# Shaping a helical minibinder against a carboxymuconolactone decarboxylase-like protein

Our starting design is a 68-residue minibinder that lays two helices against its target, a carboxymuconolactone decarboxylase-like domain-containing protein from Zetaproteobacteria bacterium CG2_30_59_37.

Target sequence: MDFTLHTIETAPEAIRPELEGAQKKFGAIPNLYRGLAESPAALKIYLHMSETLYKFGRLTPVEQQVVYLSISAENDCGYCVGAHSTLATMVNMPEEVLVELREKTTLSDLKLDALRRFALSALQNRGGVPEEDLATFAAAGYEQTHAIEVLTILGQKIISNYFNHLTDTPLDPMFAPFAWQAGK

Starting design: NEKEEKIEEFMESYKRMLKMAKRLKRRRAARKNDGDDDDDEYEKDIEEGLKYLKKFFLRALMVMLEEM

Backbone model:
Amino acid sequence: MDFTLHTIETAPEAIRPELEGAQKKFGAIPNLYRGLAESPAALKIYLHMSETLYKFGRLTPVEQQVVYLSISAENDCGYCVGAHSTLATMVNMPEEVLVELREKTTLSDLKLDALRRFALSALQNRGGVPEEDLATFAAAGYEQTHAIEVLTILGQKIISNYFNHLTDTPLDPMFAPFAWQAGK
Amino acid sequence: NEKEEKIEEFMESYKRMLKMAKRLKRRRAARKNDGDDDDDEYEKDIEEGLKYLKKFFLRALMVMLEEM
């Protein structure tokens, strides 16, 4: 089964406005979007998740990227680590935090590390987060709304991390400065 | 004024991105023991990507200034 990196002209009509919007916003259509466009429903949901989390999320933009990067590195998705490293610098993530996330080490920022640990625990335990990880998360000042948003990001990254593994999505030129390989 | 503040914020964000990209490049070089030809292709890929990011930041800045 072959998957298409759609152009605006080859994509289903229902999703072409979203691809045009991405072209206008980024100057190029991310390859992830070009692949997901085979299912207009999938891409619409994916884009809406990002937009809604950014606009209404209680997790800050930096905190959201901590979760995106933690999950993507754990799932060995080089595309998403590259893309989210780029986005993390755009939202002013501290340099040392980004390096620590990419190297899959404990974060020196204790609050962000509690967030990272909760995200990884939720992923590893299929949502059955052990009481000690939940207690550490709460002690760092995170609440139920943050836990739910971590799960929301996890769901979104299952879509993209798994799609990128399934289809071997090539990394876009604009993400190349932040390219990442698992185990390096 | 408000436009000047937005331009400054944009330039600071772009400078941080360049600094991080250079740091990641240095960390890769520090882990190598030999003069591998892959270094030339890696350098070209990074330079190409940085050109795309510069265009992206300029486009975002222009859209923001037009909205002001």

The binder's first helix runs along the target's Thr89 to Glu103 and also meets its Phe178. The second covers the target's Phe26, Gly27, Met90 and Pro173 to Pro177.

Every structure and binding effect here comes from computation, with nothing measured in the laboratory. At each step, we make substitutions in the best binder so far, the incumbent, and compare the result with it.

## 1. Position 20

We begin with methionine 20 to tryptophan. This first-helix methionine nestles among the target's Thr89, Glu95, Leu98, Val99 and Phe178. The substitution is predicted to diminish binding. The binder has no reliable placement, perhaps because the rigid rings are too bulky for this hollow.

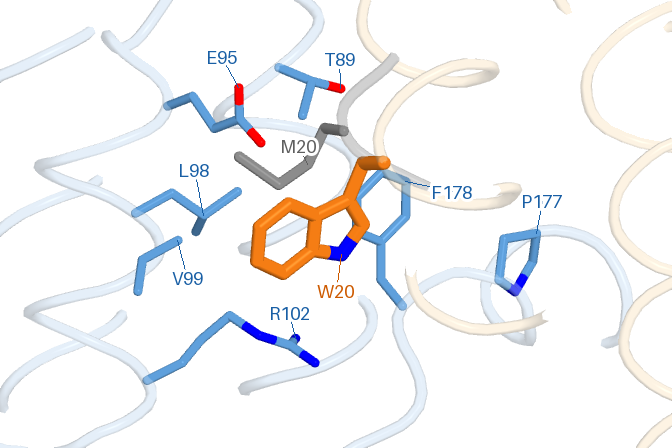
Methionine 20 (gray) to tryptophan (orange), with target residues including Leu98 and Phe178 in blue. Throughout, dashed lines are the polar contacts of just the one model drawn; the text follows the consensus of the predictions, so the two can differ.

## 2. Positions 21 and 56

Next come alanine 21 to glycine and phenylalanine 56 to alanine. The alanine grazes the target's Pro177 and Phe178, while the phenylalanine rests on its Phe26 and Met90. Predicted binding is weaker, and the pose is uncertain. Glycine may loosen the helix and alanine leave a cavity, but we cannot separate their effects.

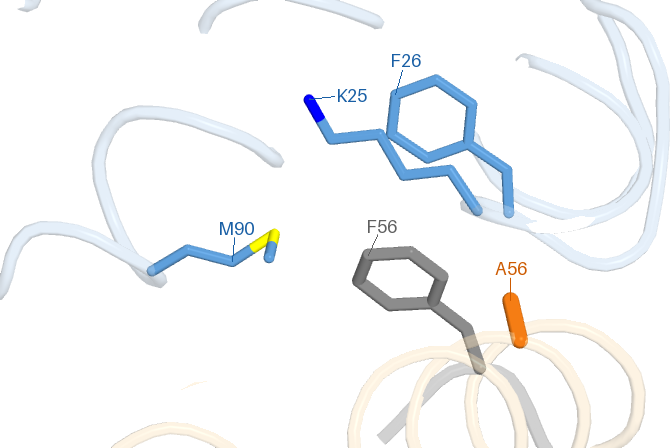
Phenylalanine 56 to alanine, beside target Phe26 and Met90.

## 3. Position 53

Now take leucine 53 to tyrosine, where the second helix meets the target's Met174 and Pro177. The variant ranks lower. Without a dependable pose, we can only suspect that a larger, hydroxyl-tipped ring fits this nonpolar patch poorly.

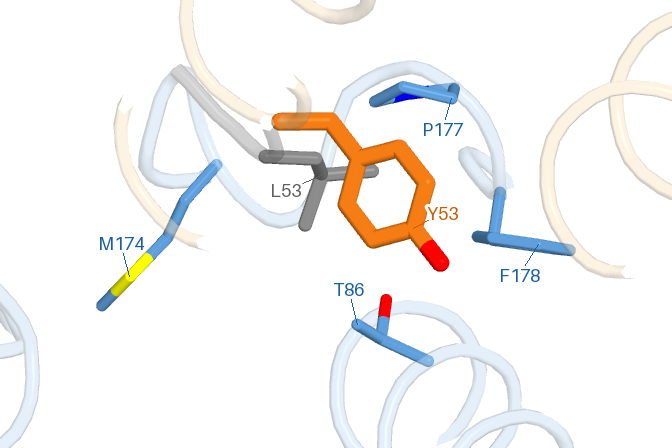
Leucine 53 to tyrosine, near target Met174 and Pro177.

## 4. Position 45

Aspartate 45 to glutamate lengthens a side chain that just brushes the target's Ala176. Predicted binding is essentially unchanged. The pose is uncertain, though keeping the same charge at the periphery plausibly matters little.

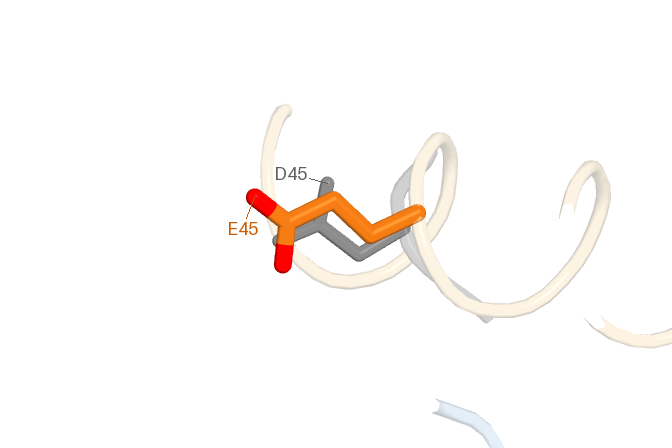
Aspartate 45 to glutamate, with no target residue close enough to draw.

## 5. Position 17

On the first helix, we change methionine 17 to valine. The methionine lies against the target's Met90 and Phe178. This is predicted to boost binding, and the variant becomes the incumbent. Valine keeps target Phe178 and trades Met90 for Thr89, which the binder's Met20 releases. A compact side chain may let the helix seat better.

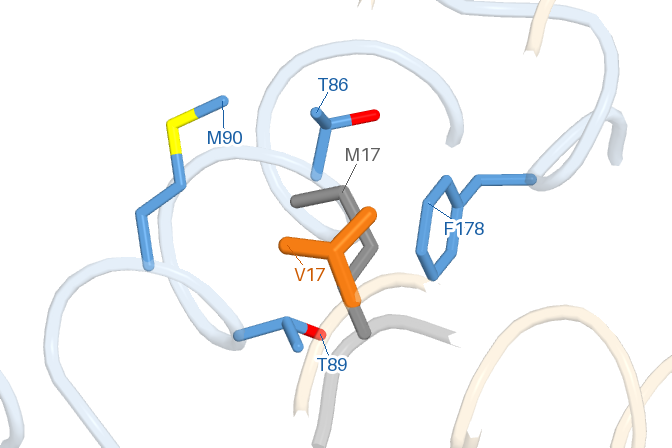
Methionine 17 to valine, among target Thr89, Met90 and Phe178.

## 6. Positions 27 and 57

We pair arginine 27 to leucine with phenylalanine 57 to leucine. The arginine touches the target's Val99 and forms a salt bridge with its Glu103; the phenylalanine contacts target Met90. Predicted binding holds about level, so the incumbent stays. Both leucines keep the nonpolar contacts, suggesting the lost bridge is either dispensable or offset.

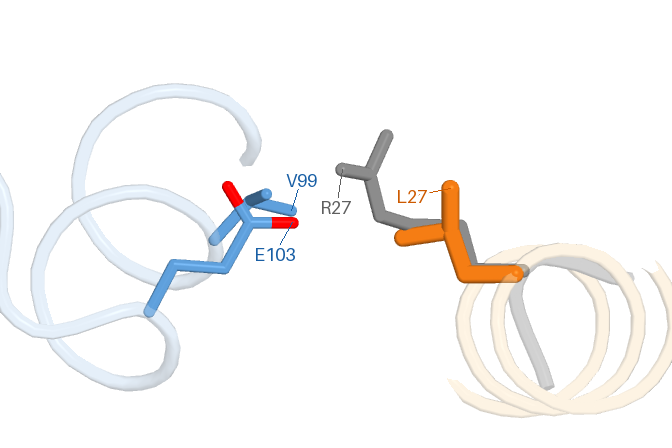
Arginine 27 to leucine, beside target Val99 and Glu103.

## 7. Position 48

Glutamate 48 to arginine reverses a charge that skims the target's Pro173. The ranking hardly moves. Arginine finds no lasting partner on the target and probably faces solvent.

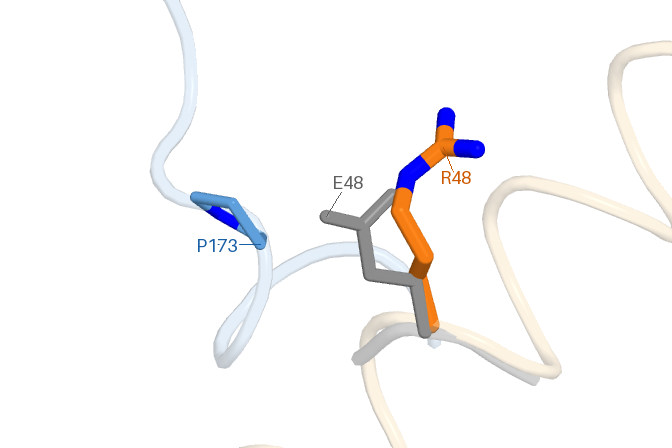
Glutamate 48 to arginine, near target Pro173.

## 8. Position 20

What about methionine 20 to lysine? In the incumbent, the methionine touches the target's Glu95, Leu98 and Phe178. We get a large predicted loss, with no trustworthy pose. Despite the nearby glutamate, burying a charge among nonpolar groups is probably costly.

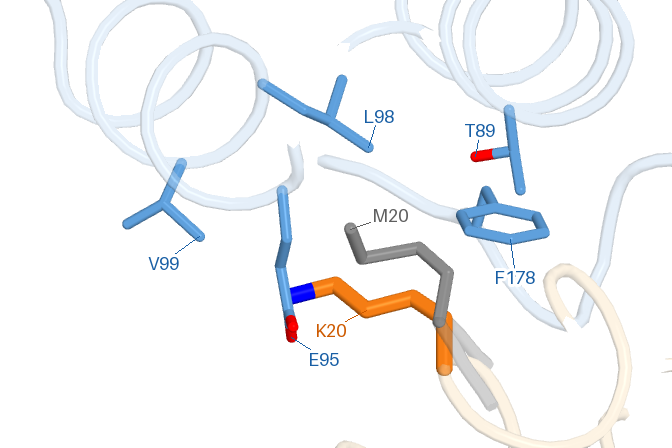
Methionine 20 to lysine, among target Glu95, Leu98 and Phe178.

## 9. Position 20

Methionine 20 to isoleucine puts a branched hydrocarbon against the same target residues. Predicted binding is reduced. The placement is again doubtful; in this version of the binder, the stiffer side chain may adapt less readily than methionine.

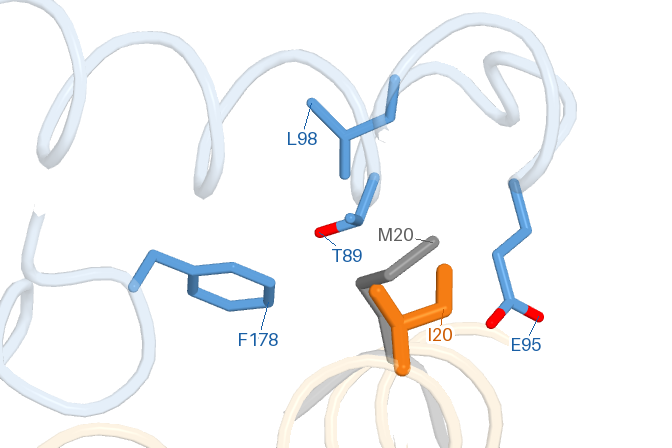
Methionine 20 to isoleucine, near target Thr89, Leu98 and Phe178.

## 10. Position 48

Glutamate 48 to aspartate shortens the side chain at the fringe of target Pro173. The variant ranks about the same. Like arginine, aspartate makes no persistent target contact, so this position appears tolerant.

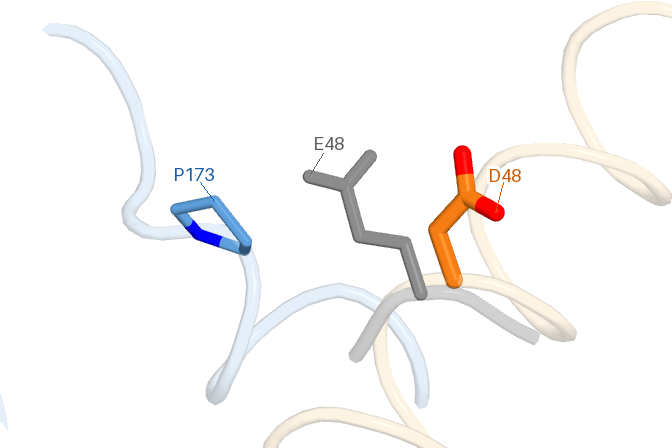
Glutamate 48 to aspartate, beside target Pro173.

## 11. Position 59

We turn to arginine 59 to serine, where the second helix leans on the target's Gly27. Predicted binding is much stronger, giving us a new incumbent.

Serine only lightly touches target Lys24 through Gly27. Elsewhere, the binder's Val17 gains target Met90, its Met20 regains Thr89 and its Ala21 settles on Phe178, although its Lys19 loses a salt bridge to Glu95. Removing a long, positive side chain near the target's Lys24 and Lys25 may let the whole binder sit more snugly.

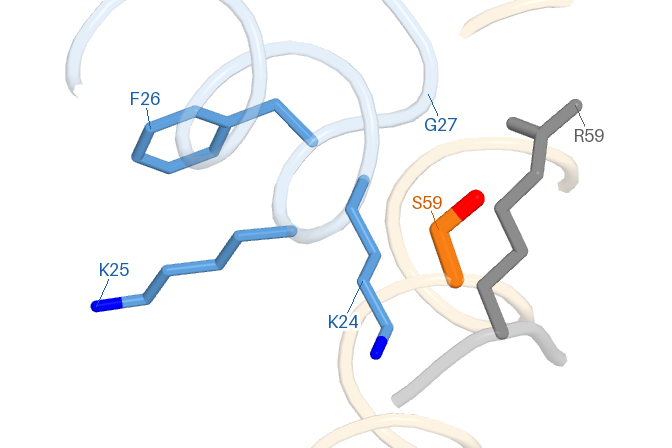
Arginine 59 to serine, along target Lys24 through Gly27.

## 12. Positions 20 and 46

Here we combine methionine 20 to isoleucine with isoleucine 46 to valine. The methionine contacts the target's Thr89, Glu95, Leu98 and Phe178, and the isoleucine its Pro177. The pair brings a predicted gain and is carried forward.

Binder Ile20 keeps those partners except Leu98, and Val46 stays on target Pro177. The binder's Arg16 switches its hydrogen bonding from target Asn92 to the backbone of Thr89 and Met93, and its Phe56 reaches target Thr86. Since isoleucine 20 alone ranked lower before Ser59 arrived, its effect may depend on context, or valine 46 may compensate. Neither can claim the credit.

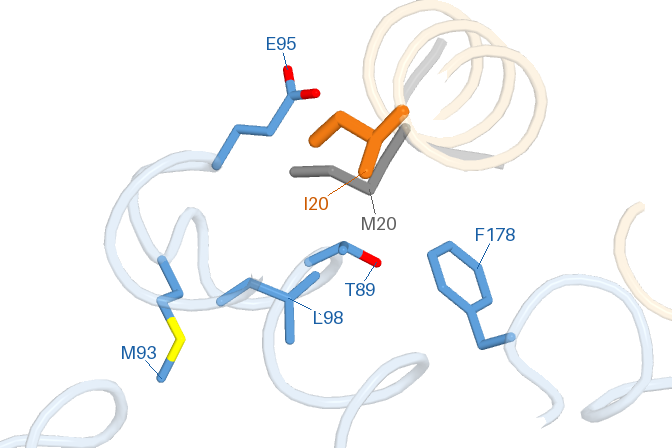
Methionine 20 to isoleucine, among target Thr89, Glu95 and Phe178.

## 13. Position 31

Consider arginine 31 to glutamate. This first-helix arginine forms a salt bridge with the target's Glu103 and a hydrogen bond to its Lys184 backbone. Predicted binding weakens. Glutamate keeps neither interaction and is probably repelled by the target's acid.

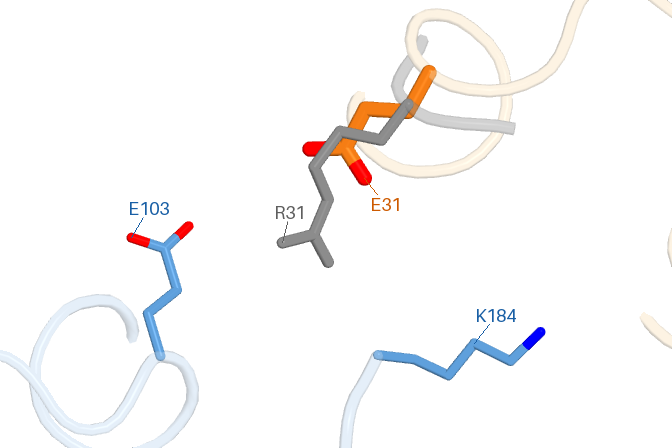
Arginine 31 to glutamate, near target Glu103 and Lys184.

## 14. Positions 13 and 42

Serine 13 to arginine comes with tyrosine 42 to glutamine. The serine grazes the target's Met90 and Asn92, the tyrosine its Ala179. This variant ranks far lower.

Arginine keeps the same faint contacts, and glutamine brushes target Gln181. The binder's Arg28 now approaches the like-charged target Arg102, while its Phe56 loses target Leu87 and its Ala60 loses a backbone hydrogen bond to target Lys25. Either substitution could be shifting the binder.

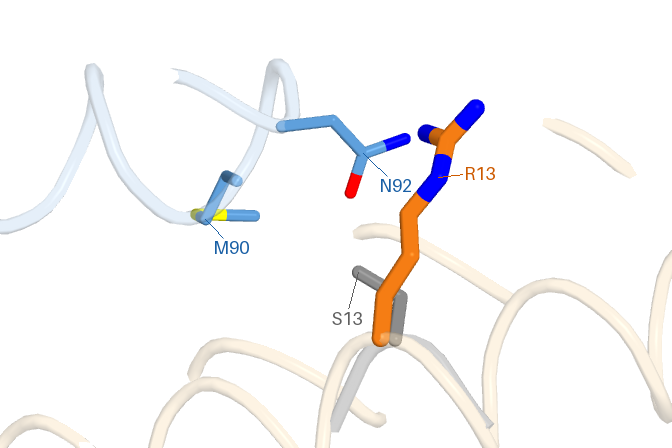
Serine 13 to arginine, beside target Met90 and Asn92.

## 15. Positions 13 and 18

We repeat serine 13 to arginine, now with leucine 18 to glutamine; that leucine has no regular target contact. Predicted binding is sharply reduced. Local contacts stay similar and explain little, though the binder's Phe56 loses target Thr86. The shared arginine is the natural suspect, but it is never tested alone, and glutamine could disturb the binder's own fold.

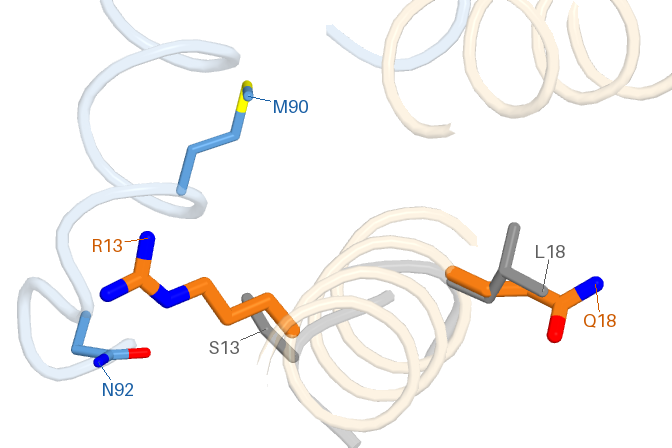
Serine 13 to arginine with leucine 18 to glutamine, shown with target Met90 and Asn92.

## 16. Position 60

Alanine 60 to valine enlarges a residue whose backbone hydrogen-bonds to that of the target's Lys25. The predicted loss is large. Valine merely skims target Lys25 and Phe26, the bond disappears, and so does one from binder Lys55 to target Gly27. The extra bulk probably pries the backbones apart.

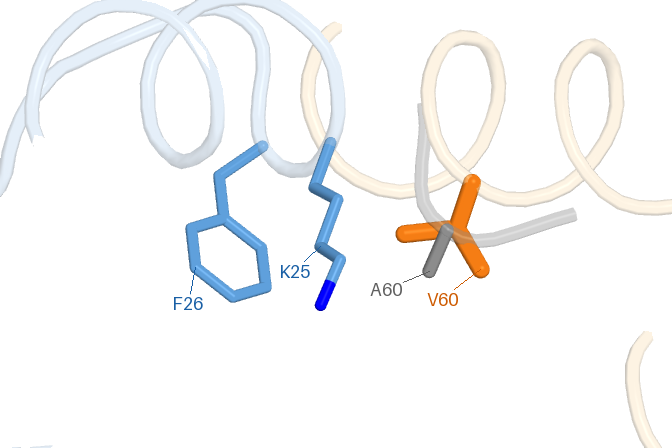
Alanine 60 to valine, against target Lys25 and Phe26.

## 17. Position 24

Leucine 24 to aspartate alters a first-helix side chain resting on the target's Phe178. It is predicted to diminish binding greatly. No convincing pose emerges, consistent with the cost of stripping water from an acid to place it against an aromatic ring.

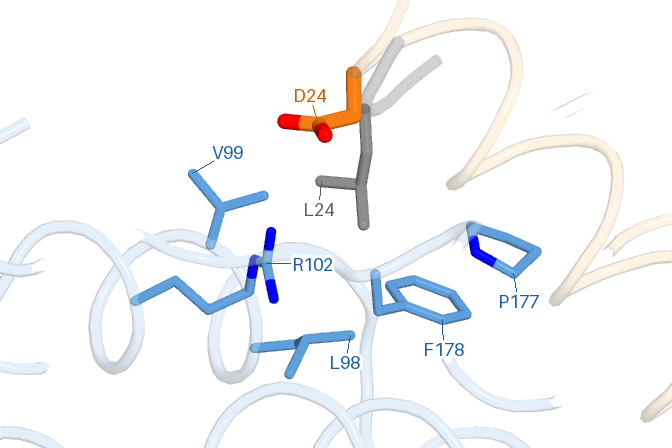
Leucine 24 to aspartate, near target Arg102 and Phe178.

## 18. Positions 31 and 41

We try arginine 31 to lysine with glutamate 41 to arginine. The original arginine holds the target's Glu103 and Lys184 backbone; the glutamate has no stable target partner. Predicted binding is about unchanged, and we keep the incumbent. Binder Arg41 stays clear of the target, while Lys31 preserves only the salt bridge, suggesting that positive charge is what counts there.

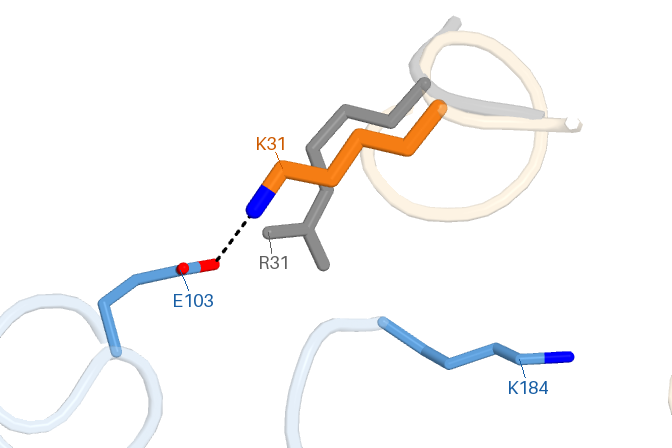
Arginine 31 to lysine, beside target Glu103 and Lys184.

## What this target wants

The best design comes from step 12 and carries Val17, Ile20, Val46 and Ser59. It ranks far higher than the start, with a confidently modelled interface.

Final design: NEKEEKIEEFMESYKRVLKIAKRLKRRRAARKNDGDDDDDEYEKDVEEGLKYLKKFFLSALMVMLEEM

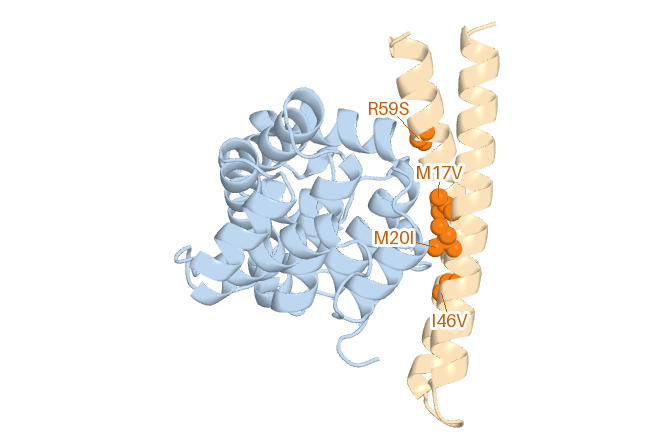
The final complex, with the target pale blue, the binder pale orange and substituted side chains as orange spheres.

On the binder's first helix, the predictions favor moderately sized nonpolar side chains at 17, 20 and 24, gathered around the target's Phe178. Polar contacts flank them: Arg16 bonds to the target's backbone, Arg23 pairs with target Glu95, and a positive residue at 31 meets target Glu103.

On the second helix, the favored design keeps Phe56 against the target's Phe26 and Met90, with Val46, Leu50 and Tyr52 covering the target's Pro173 to Pro177. Small residues at 59 and 60 appear to let the helix approach the target's backbone around Lys25 and Gly27. Positions 45 and 48 tolerate the substitutions tried.

The predictions argue against lysine or tryptophan at binder position 20, an acid at 24 or 31, tyrosine at 53, extra bulk at 59 or 60 and, more tentatively, arginine at 13.